User: The target is phosphocarrier protein HPr from Adhaeretor mobilis.

Target sequence: MNEPVQRTVVVTNPQGIHLRPAEQIARLAEQFESEITISHETFSVDAKSIIHVMTLAAREGVKLTLSARGPDAQEAVDALVQLVESDFVDDKSKTESMKQ

Starting minibinder: SRQLLVFRTFSRAYSLFKAGKTEKEVRDELLSQGYSLRVARTAAENARRVFEQVNGPEDESPNAKEKVEKGMAALEKAVAAKIAAGEKDEDNN

A model of the two together, with the target as the first chain:
């Protein structure tokens, strides 16, 4: 069984997925071996690329599908879901950022 | 592919904003190149948002601004390579 792990989330960040959230997504996604895709309707992008993520242009209220395939796919999806649901609360990703 | 369509139109729109074009001029240029109104409007709106975030007075992520600019150049090269390999825009409605 090689089905991808998928979760749907809603962007609740008032500014949407702009430069800073896109960077946070890409940096978090890079920590996982799995291939990770973010989709909006029929458009899918590589979660590990800042510019790809920014082309989503997801605004507040947009529904995204997080999809991962690989050895750590569940952990990857769980982490990205938490990031999106926390409204991208991040400021110092090295010392105070909690990677759970 | 849809990715090629989005990336190609986004890249063209972004370059036009760098050249000082307005959103209307960007949309009109894309229309003149044969893209649908929906595609042209979406690309112009999205590229404008990114351009303003990268080139505005924001200072929250200076390394990200540099990485985005480099990523745009790499995106253009990847688009050109896909076109040269025969990949086509999938949807232009």
């Amino acid at each position: 069984m090689n089905e991808p792990v998928q979760r749907t989330v809603v962007v609740t960040n008032p500014q949407g997925i702009h430069l800073r959230p896109a960077e946070q997504i890409a940096r978090l996604a890079e920590q996982f071996e799995s291939e990770i895709t973010i989709s909006h309707e029929t458009f899918s992008v590589d979660a590990k690329s800042i510019i790809h993520v920014m082309t989503l242009a997801a605004r507040e209220g947009v529904k995204l599908t997080l999809s991962a395939r690989g050895p750590d796919a569940q952990e990857a999806v769980d982490a990205l879901v938490q990031l999106v649901e926390s409204d991208f609360v991040d400021d110092k990703s090295k010392t105070e950022s909690m990677k759970q | 592919s849809r990715q090629l369509l989005v990336f190609r139109t986004f890249s063209r729109a972004y370059s036009l904003f760098k050249a000082g074009k307005t959103e209307k001029e960007v949309r009109d240029e894309l229309l003149s190149q044969g893209y649908s109104l929906r595609v042209a409007r979406t690309a112009a709106e999205n590229a404008r948002r990114v351009f303003e975030q990268v080139n505005g007075p924001e200072d929250e992520s200076p390394n990200a601004k540099e990485k985005v600019e480099k990523g745009m150049a790499a995106l253009e090269k990847a688009v050109a390579a896909k076109i040269a390999a025969g990949e086509k825009d999938e949807d232009n409605n």

Expert: Every structure and binding outcome here is a prediction, with nothing measured.

User: The first trial is F7T. Binder F7, in helix 1, rests against target H52. Does threonine make the binder stickier?

Expert: No, it is predicted to be less sticky, and no reliable bound arrangement emerges. The starting design may depend on that ring given its other side chains. It remains the template, the design on which substitutions are made.

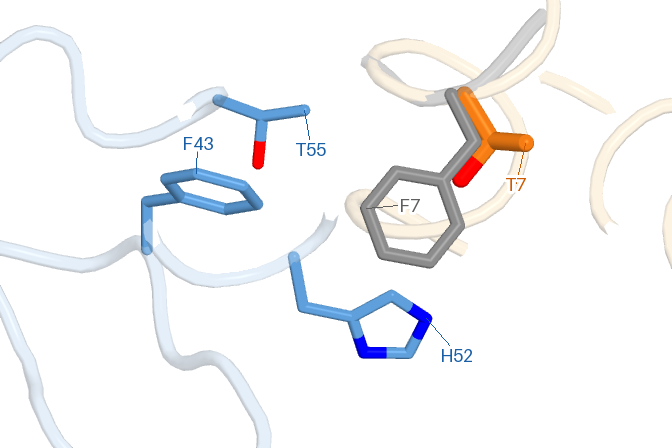
F7T overlaid on the template's pose near target F43, H52 and T55, with the old side chain gray, the new one orange and target residues blue. The close-ups each come from a single predicted structure, whose polar contacts are dashed; the text counts only contacts that most of the models share.

User: Binder E45, in helix 3, grazes target R59. Would you expect E45D to destabilise the complex?

Expert: No, predicted stability stays about the same. The shorter aspartate forms a salt bridge with target R59, but the cost of shedding water may cancel its benefit. The template keeps E45.

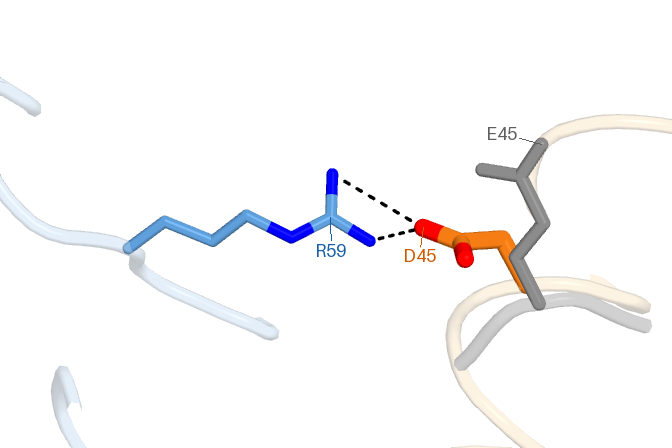
E45D beside target R59.

User: Binder N46, in helix 3, touches target A57, and loop residue E60 forms a salt bridge with target R20. What happens with N46L/E60L?

Expert: Predicted binding improves. L46 lies against target T55 and L60 against target L19, which binder A64 no longer touches. Burying nonpolar surface seems to outweigh the lost salt bridge, though neither leucine can be credited alone. Both enter the template.

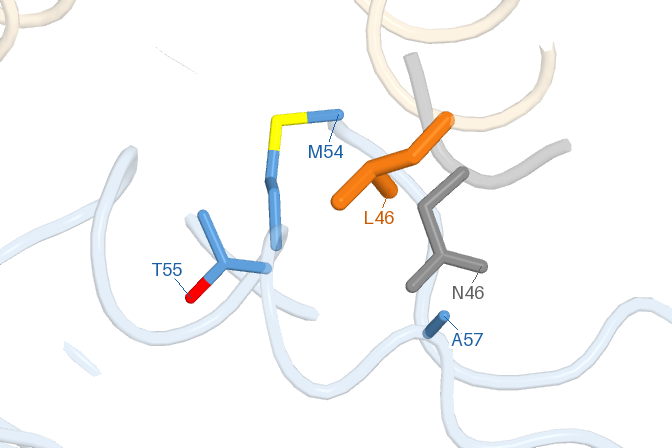
N46L with target M54, T55 and A57.

User: Binder L75, in helix 4, leans on target H52. Is L75M expected to keep, gain or lose binding?

Expert: It is expected to gain binding. Methionine meets the same histidine, so the contacts offer no clear explanation, although its flexible, unbranched chain may fit the ring better. M75 is carried forward.

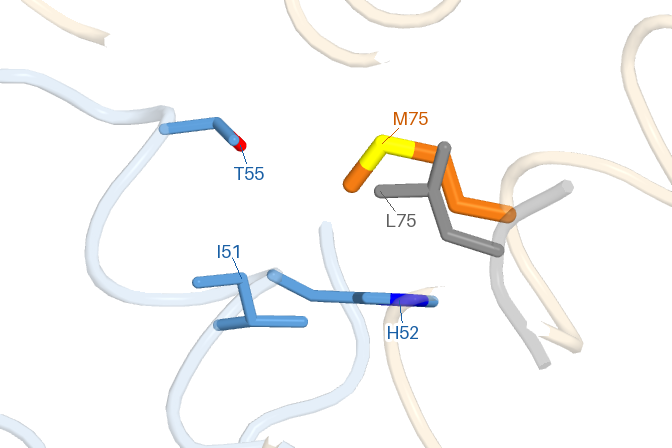
L75M with target I51, H52 and T55.

User: Binder L60 touches target L19. In helix 4, V68 meets target I50 and I51, M72 meets target I51, and M75 meets target H52. Does L60A/V68I/M72Q/M75N make the binder stickier?

Expert: No, it is predicted to be far less sticky. I68 keeps both partners, but A60 has no lasting contact, Q72 and N75 only brush theirs, and binder R2 leaves target F43. Smaller or more polar side chains probably cover this largely nonpolar surface poorly, though the individual effects cannot be separated. The template stands.

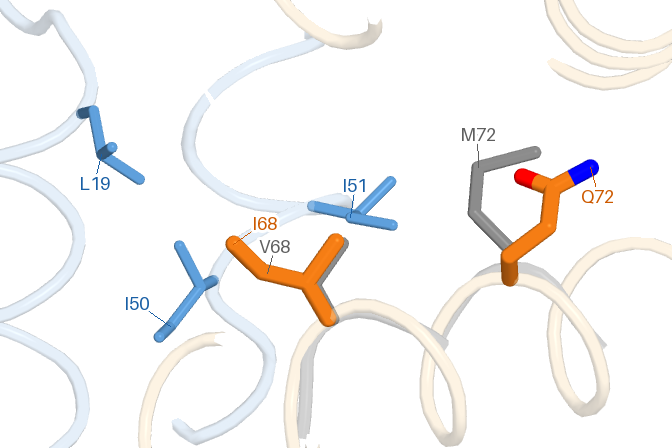
V68I/M72Q with target L19, I50 and I51.

User: Binder N63, in helix 4, has no consistent contact with the target. Would N63R destabilise the complex?

Expert: No, the complex is predicted to be stabilised. The long, positive arginine reaches target E30 to form a salt bridge, which may help seat the binder. Binder V50 and Q53 also gain contacts with target I51 and M54 respectively, while binder R49 comes near the similarly charged target R59. R63 joins the template.

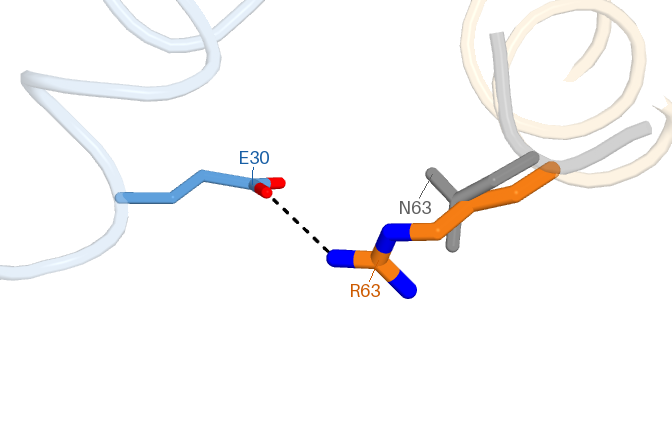
N63R beside target E30.

User: Binder Q53, in helix 3, hydrogen bonds to the backbone of target L19 and sits against target L19 and M54. Binder R63 pairs with target E30. What happens if we go with Q53D/R63D?

Expert: Modelled binding gets weaker. D53 keeps its neighbours but loses the hydrogen bond, perhaps because it is too short. D63 pairs with target R27 instead, and binder S61 gains a hydrogen bond to target E23. These new links apparently fail to repay the losses, and the template is unchanged.

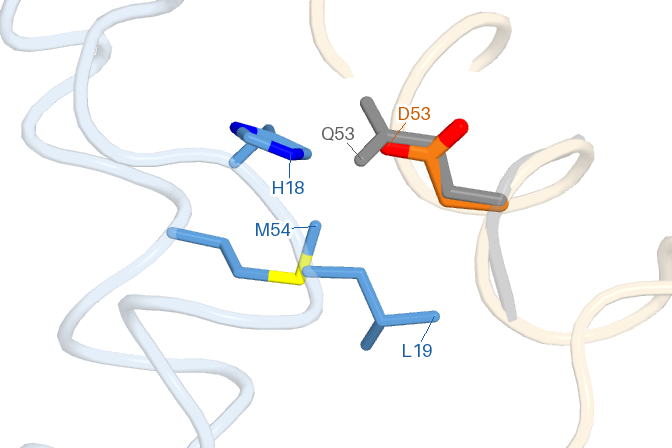
Q53D with target H18, L19 and M54.

User: Binder F7 now touches target F43, V45 and H52, while V39 in helix 3 has no regular partner. Binder loop residue E58 lies against target R20 in a salt bridge, and M72 meets target I51. Should F7T/V39T/E58S/M72F keep, gain or lose binding?

Expert: It is predicted to gain binding. T7 only skims target F43, S58 skims target L19, and T39 stays unengaged. F72 rests on target I51, with which binder V68 and M75 also gain contact. Binder R2 leaves target F43, and the backbone of binder G71 loses a hydrogen bond to target H52.

Closer packing around target I51 is a plausible cause, but no substitution is isolated. F7T was unfavorable alone in the starting design, so its cost is either outweighed here or dependent on its surroundings. All four enter the template.

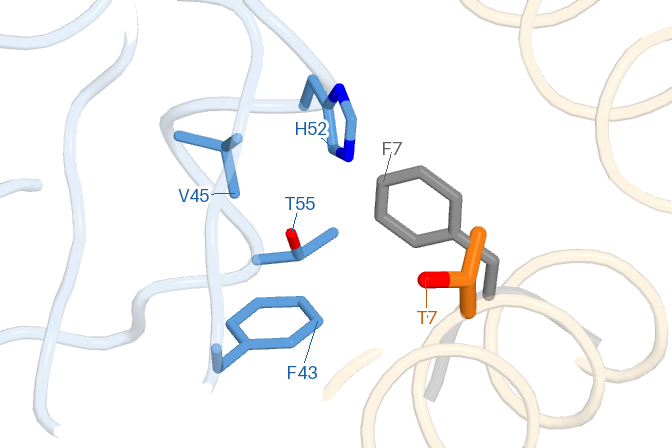
F7T with target F43, V45, H52 and T55.

User: Binder R49, in helix 3, sits near target R59, another positive charge. Does R49Q make the binder stickier?

Expert: No, it is far less sticky in the prediction. Q49 just reaches target H18, and the binder shifts. Its V6 replaces its F10 on target T55, and its Y14 and V50 come off target I51. Arginine may help maintain the binder's placement despite the apparent repulsion, though its contacts don't show how. R49 stays.

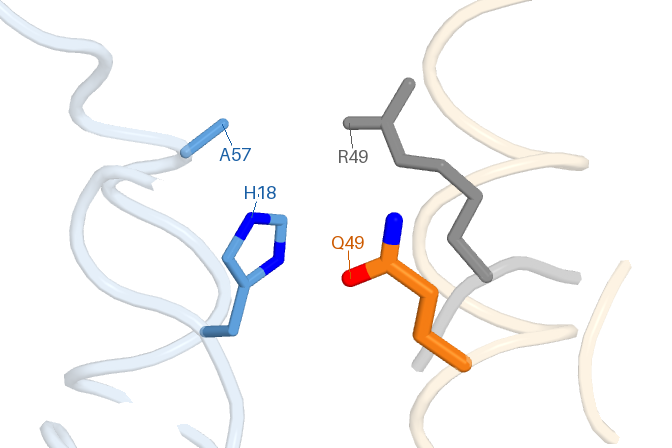
R49Q with target H18 and A57.

User: Binder F72 rests on target I51. Would you expect F72Y to destabilise the complex?

Expert: Yes, the complex is expected to be less stable. Tyrosine still meets target I51, so no lost contact explains this. Its added hydroxyl may be poorly accommodated in a nonpolar spot. The template keeps F72.

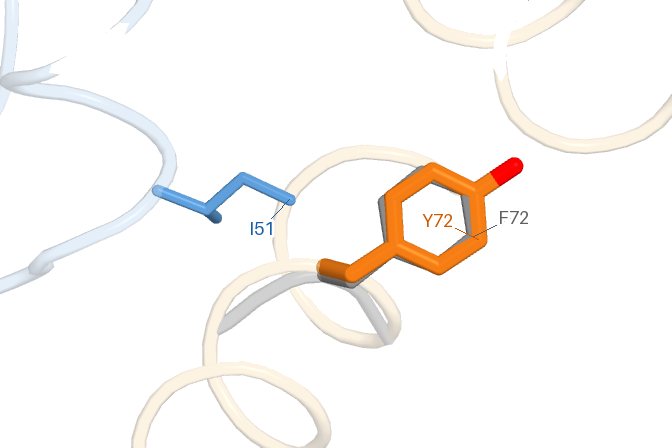
F72Y beside target I51.

User: Binder F10, in helix 1, lies across target I51 and T55. What happens to binding with F10Y?

Expert: Predicted binding gets much weaker, and the binder has no dependable placement from which to read contacts. The only addition is a hydroxyl, which suggests a snug site lacking room or a hydrogen-bond partner for it. F10 stays.

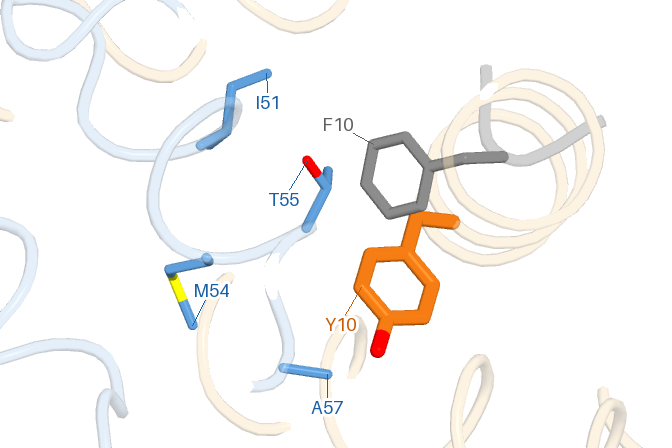
F10Y with target I51, M54, T55 and A57.

User: Binder F10 and F72 both touch target I51, and F10 also covers target T55. Is F10M/F72L expected to keep, gain or lose binding?

Expert: It is expected to lose a great deal. L72 still meets target I51, but M10 hardly reaches it, and the binder moves. Binder Y14 leaves target I51, and binder Q53 loses both its hydrogen bond to target L19 and its contact with target M54. Binder V6 and L46 pick up target T55 and M54 respectively. Hydrophobicity alone seems insufficient, and ring shape probably matters at one or both positions. The template retains both phenylalanines.

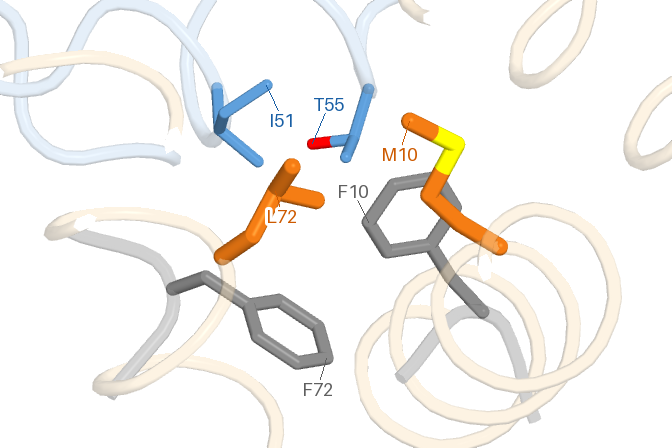
F10M/F72L with target I51 and T55.

User: In binder helix 1, R2 grazes target T42 and F43, while Q3 touches target F43 and S44 and hydrogen bonds to the latter's backbone. F10 covers target I51 and T55, and Y14 meets target I51. Does R2Y/Q3T/F10W/Y14W make the binder stickier?

Expert: No, it is predicted to be much less sticky, with no trustworthy bound structure. The bulky rings may crowd this helix off the target, and threonine may be too short for the hydrogen bond, but no single substitution can be blamed. None is kept.

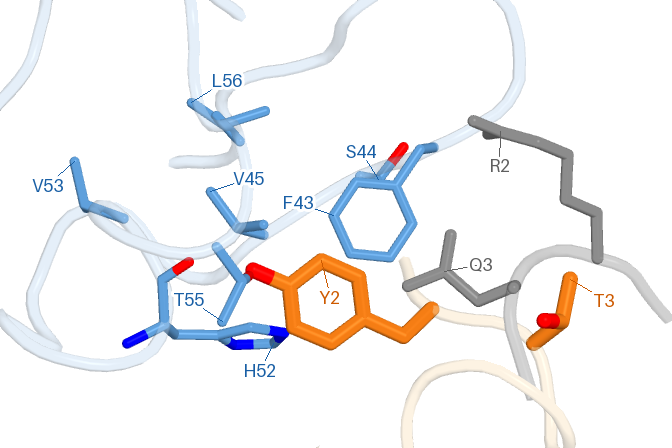
R2Y/Q3T overlaid on the template's pose near target F43, S44, V45 and H52.

User: Binder T7 skims target F43, and binder T42, in helix 3, has no stable contact. In the loop, S58 brushes target L19 and L60 rests on it. Would T7F/T42S/S58E/L60A destabilise the complex?

Expert: Yes, the modelled complex is destabilised. F7 contacts target F43, V45, H52 and T55, A60 still meets target L19, and S42 and E58 find no lasting partner. Binder Q53 and K67 gain target H18 and I50 respectively. However, binder Y14 and V50 leave target I51, and binder M75 leaves target H52. The new contacts may come at the expense of more valuable packing, though the cause could lie with any of the four. The template stands.

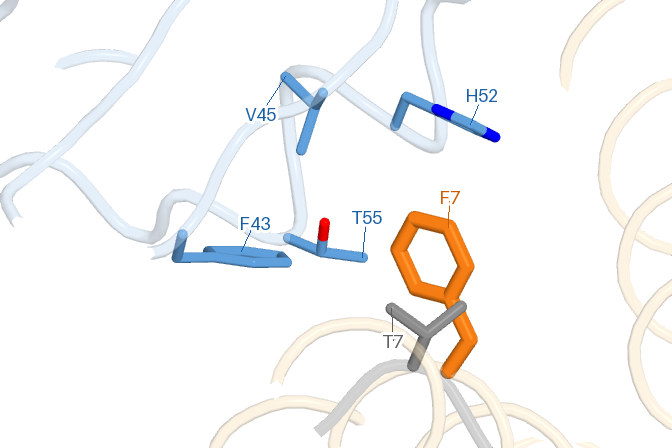
T7F with target F43, V45, H52 and T55.

User: Binder Q3 lies against target F43 and S44, hydrogen bonding to the serine's backbone. What happens if we go with Q3E?

Expert: Predicted binding weakens. E3 stays on target F43 but loses target S44, hydrogen bond included. Glutamate has nearly the same shape but lacks the amide's donor group, so glutamine may be donating to a backbone carbonyl. Q3 stays.

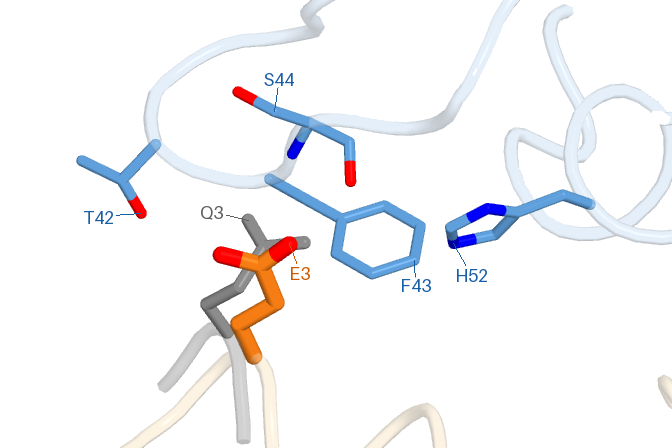
Q3E with target T42, F43, S44 and H52.

User: In binder helix 1, V6 touches target F43 and F10 covers target I51 and T55. V54, in helix 3, grazes target L19 and M54, and G71, in helix 4, grazes target S49 and I51. Should V6W/F10Q/V54W/G71Y keep, gain or lose binding?

Expert: It is expected to lose binding heavily, and the binder settles into no convincing position. Glutamine removes the nonpolar ring at position 10, while three large rings arrive where there may be room only for small residues. Either change could be responsible, and the template takes none of the four.

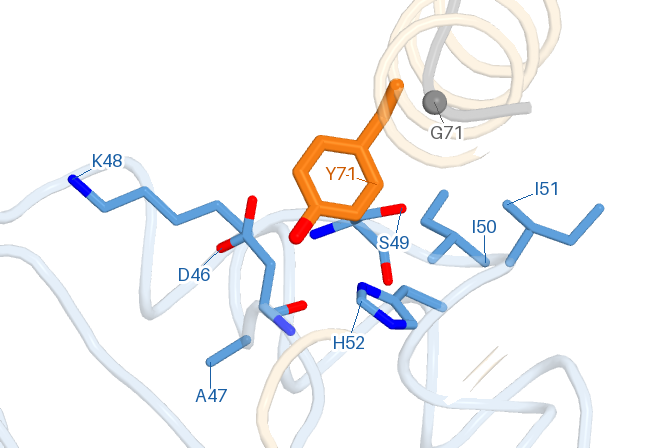
G71Y overlaid on the template's pose near target S49, I50, I51 and H52.

User: Binder L46, in helix 3, sits against target T55. Does L46A make the binder stickier?

Expert: No, it is predicted to be less sticky. Alanine makes no sustained contact, presumably because it cannot span the gap. This single substitution supports a contribution from the leucine itself, which remains in the template.

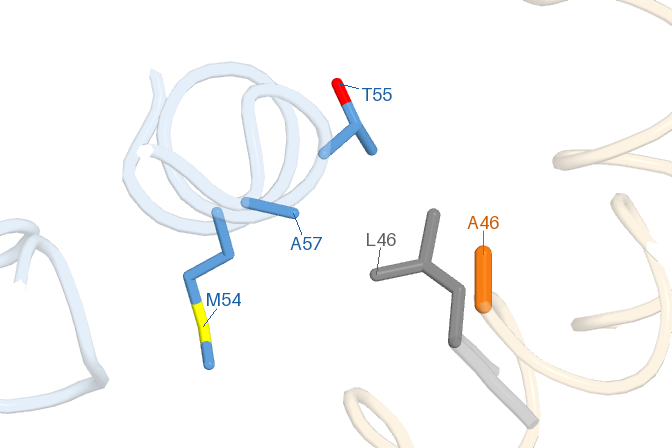
L46A with target M54, T55 and A57.

User: Binder V68, in helix 4, nestles against target I50 and I51. Would you expect V68S to destabilise the complex?

Expert: Yes, the complex is predicted to be greatly destabilised, and its arrangement becomes uncertain. A small, polar serine probably leaves the two isoleucines poorly covered. V68 stays.

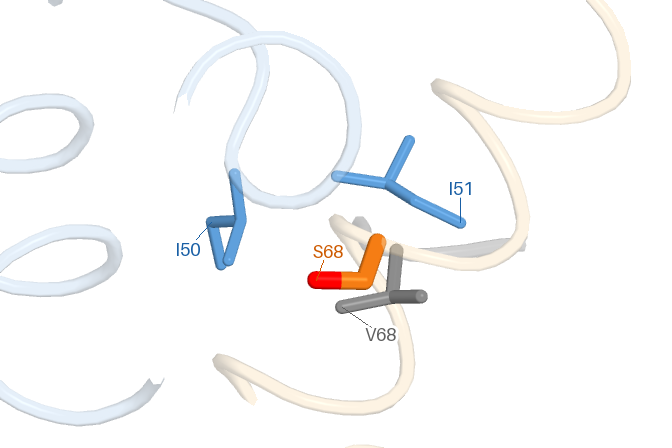
V68S overlaid on the template's pose near target I50 and I51.

User: Which design comes out best, and what does this target want from a binder?

Expert: The best design carries F7T/V39T/N46L/E58S/E60L/N63R/M72F/L75M. It is predicted to bind far better than the starting design, with a confidently modelled interface.

Final sequence: SRQLLVTRTFSRAYSLFKAGKTEKEVRDELLSQGYSLRTARTAAELARRVFEQVNGPSDLSPRAKEKVEKGFAAMEKAVAAKIAAGEKDEDNN

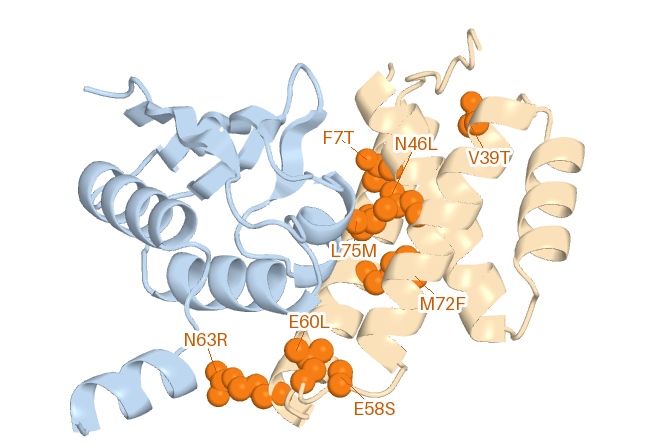
The whole final complex, with the target pale blue, the binder pale orange and side chains that differ from the start as orange spheres.

The predictions favor close nonpolar packing around target I51, which binder F10, Y14, V50, V68, F72 and M75 all touch. Phenylalanine is preferred at 10 and 72, and valine over serine at 68. Methionine does better than leucine at 75, beside target H52. Binder L46 extends the patch to target T55, and L60 covers target L19, although its contribution is never isolated.

Around this patch, the predictions favor glutamines at binder positions 3 and 53, which hydrogen bond to the backbones of target S44 and L19, with more direct evidence for Q3. They also favor positive charge near target E30. N63R improves predicted binding, though binder K67 holds that salt bridge in the final model. Binder R49 is worth keeping despite the like charge nearby, while the choice at position 7 may depend on the rest of the design.

The predictions argue against hydroxyls at binder positions 10, 68 and 72, alanine at 46, glutamate at 3, and adding several bulky rings to the interface at once.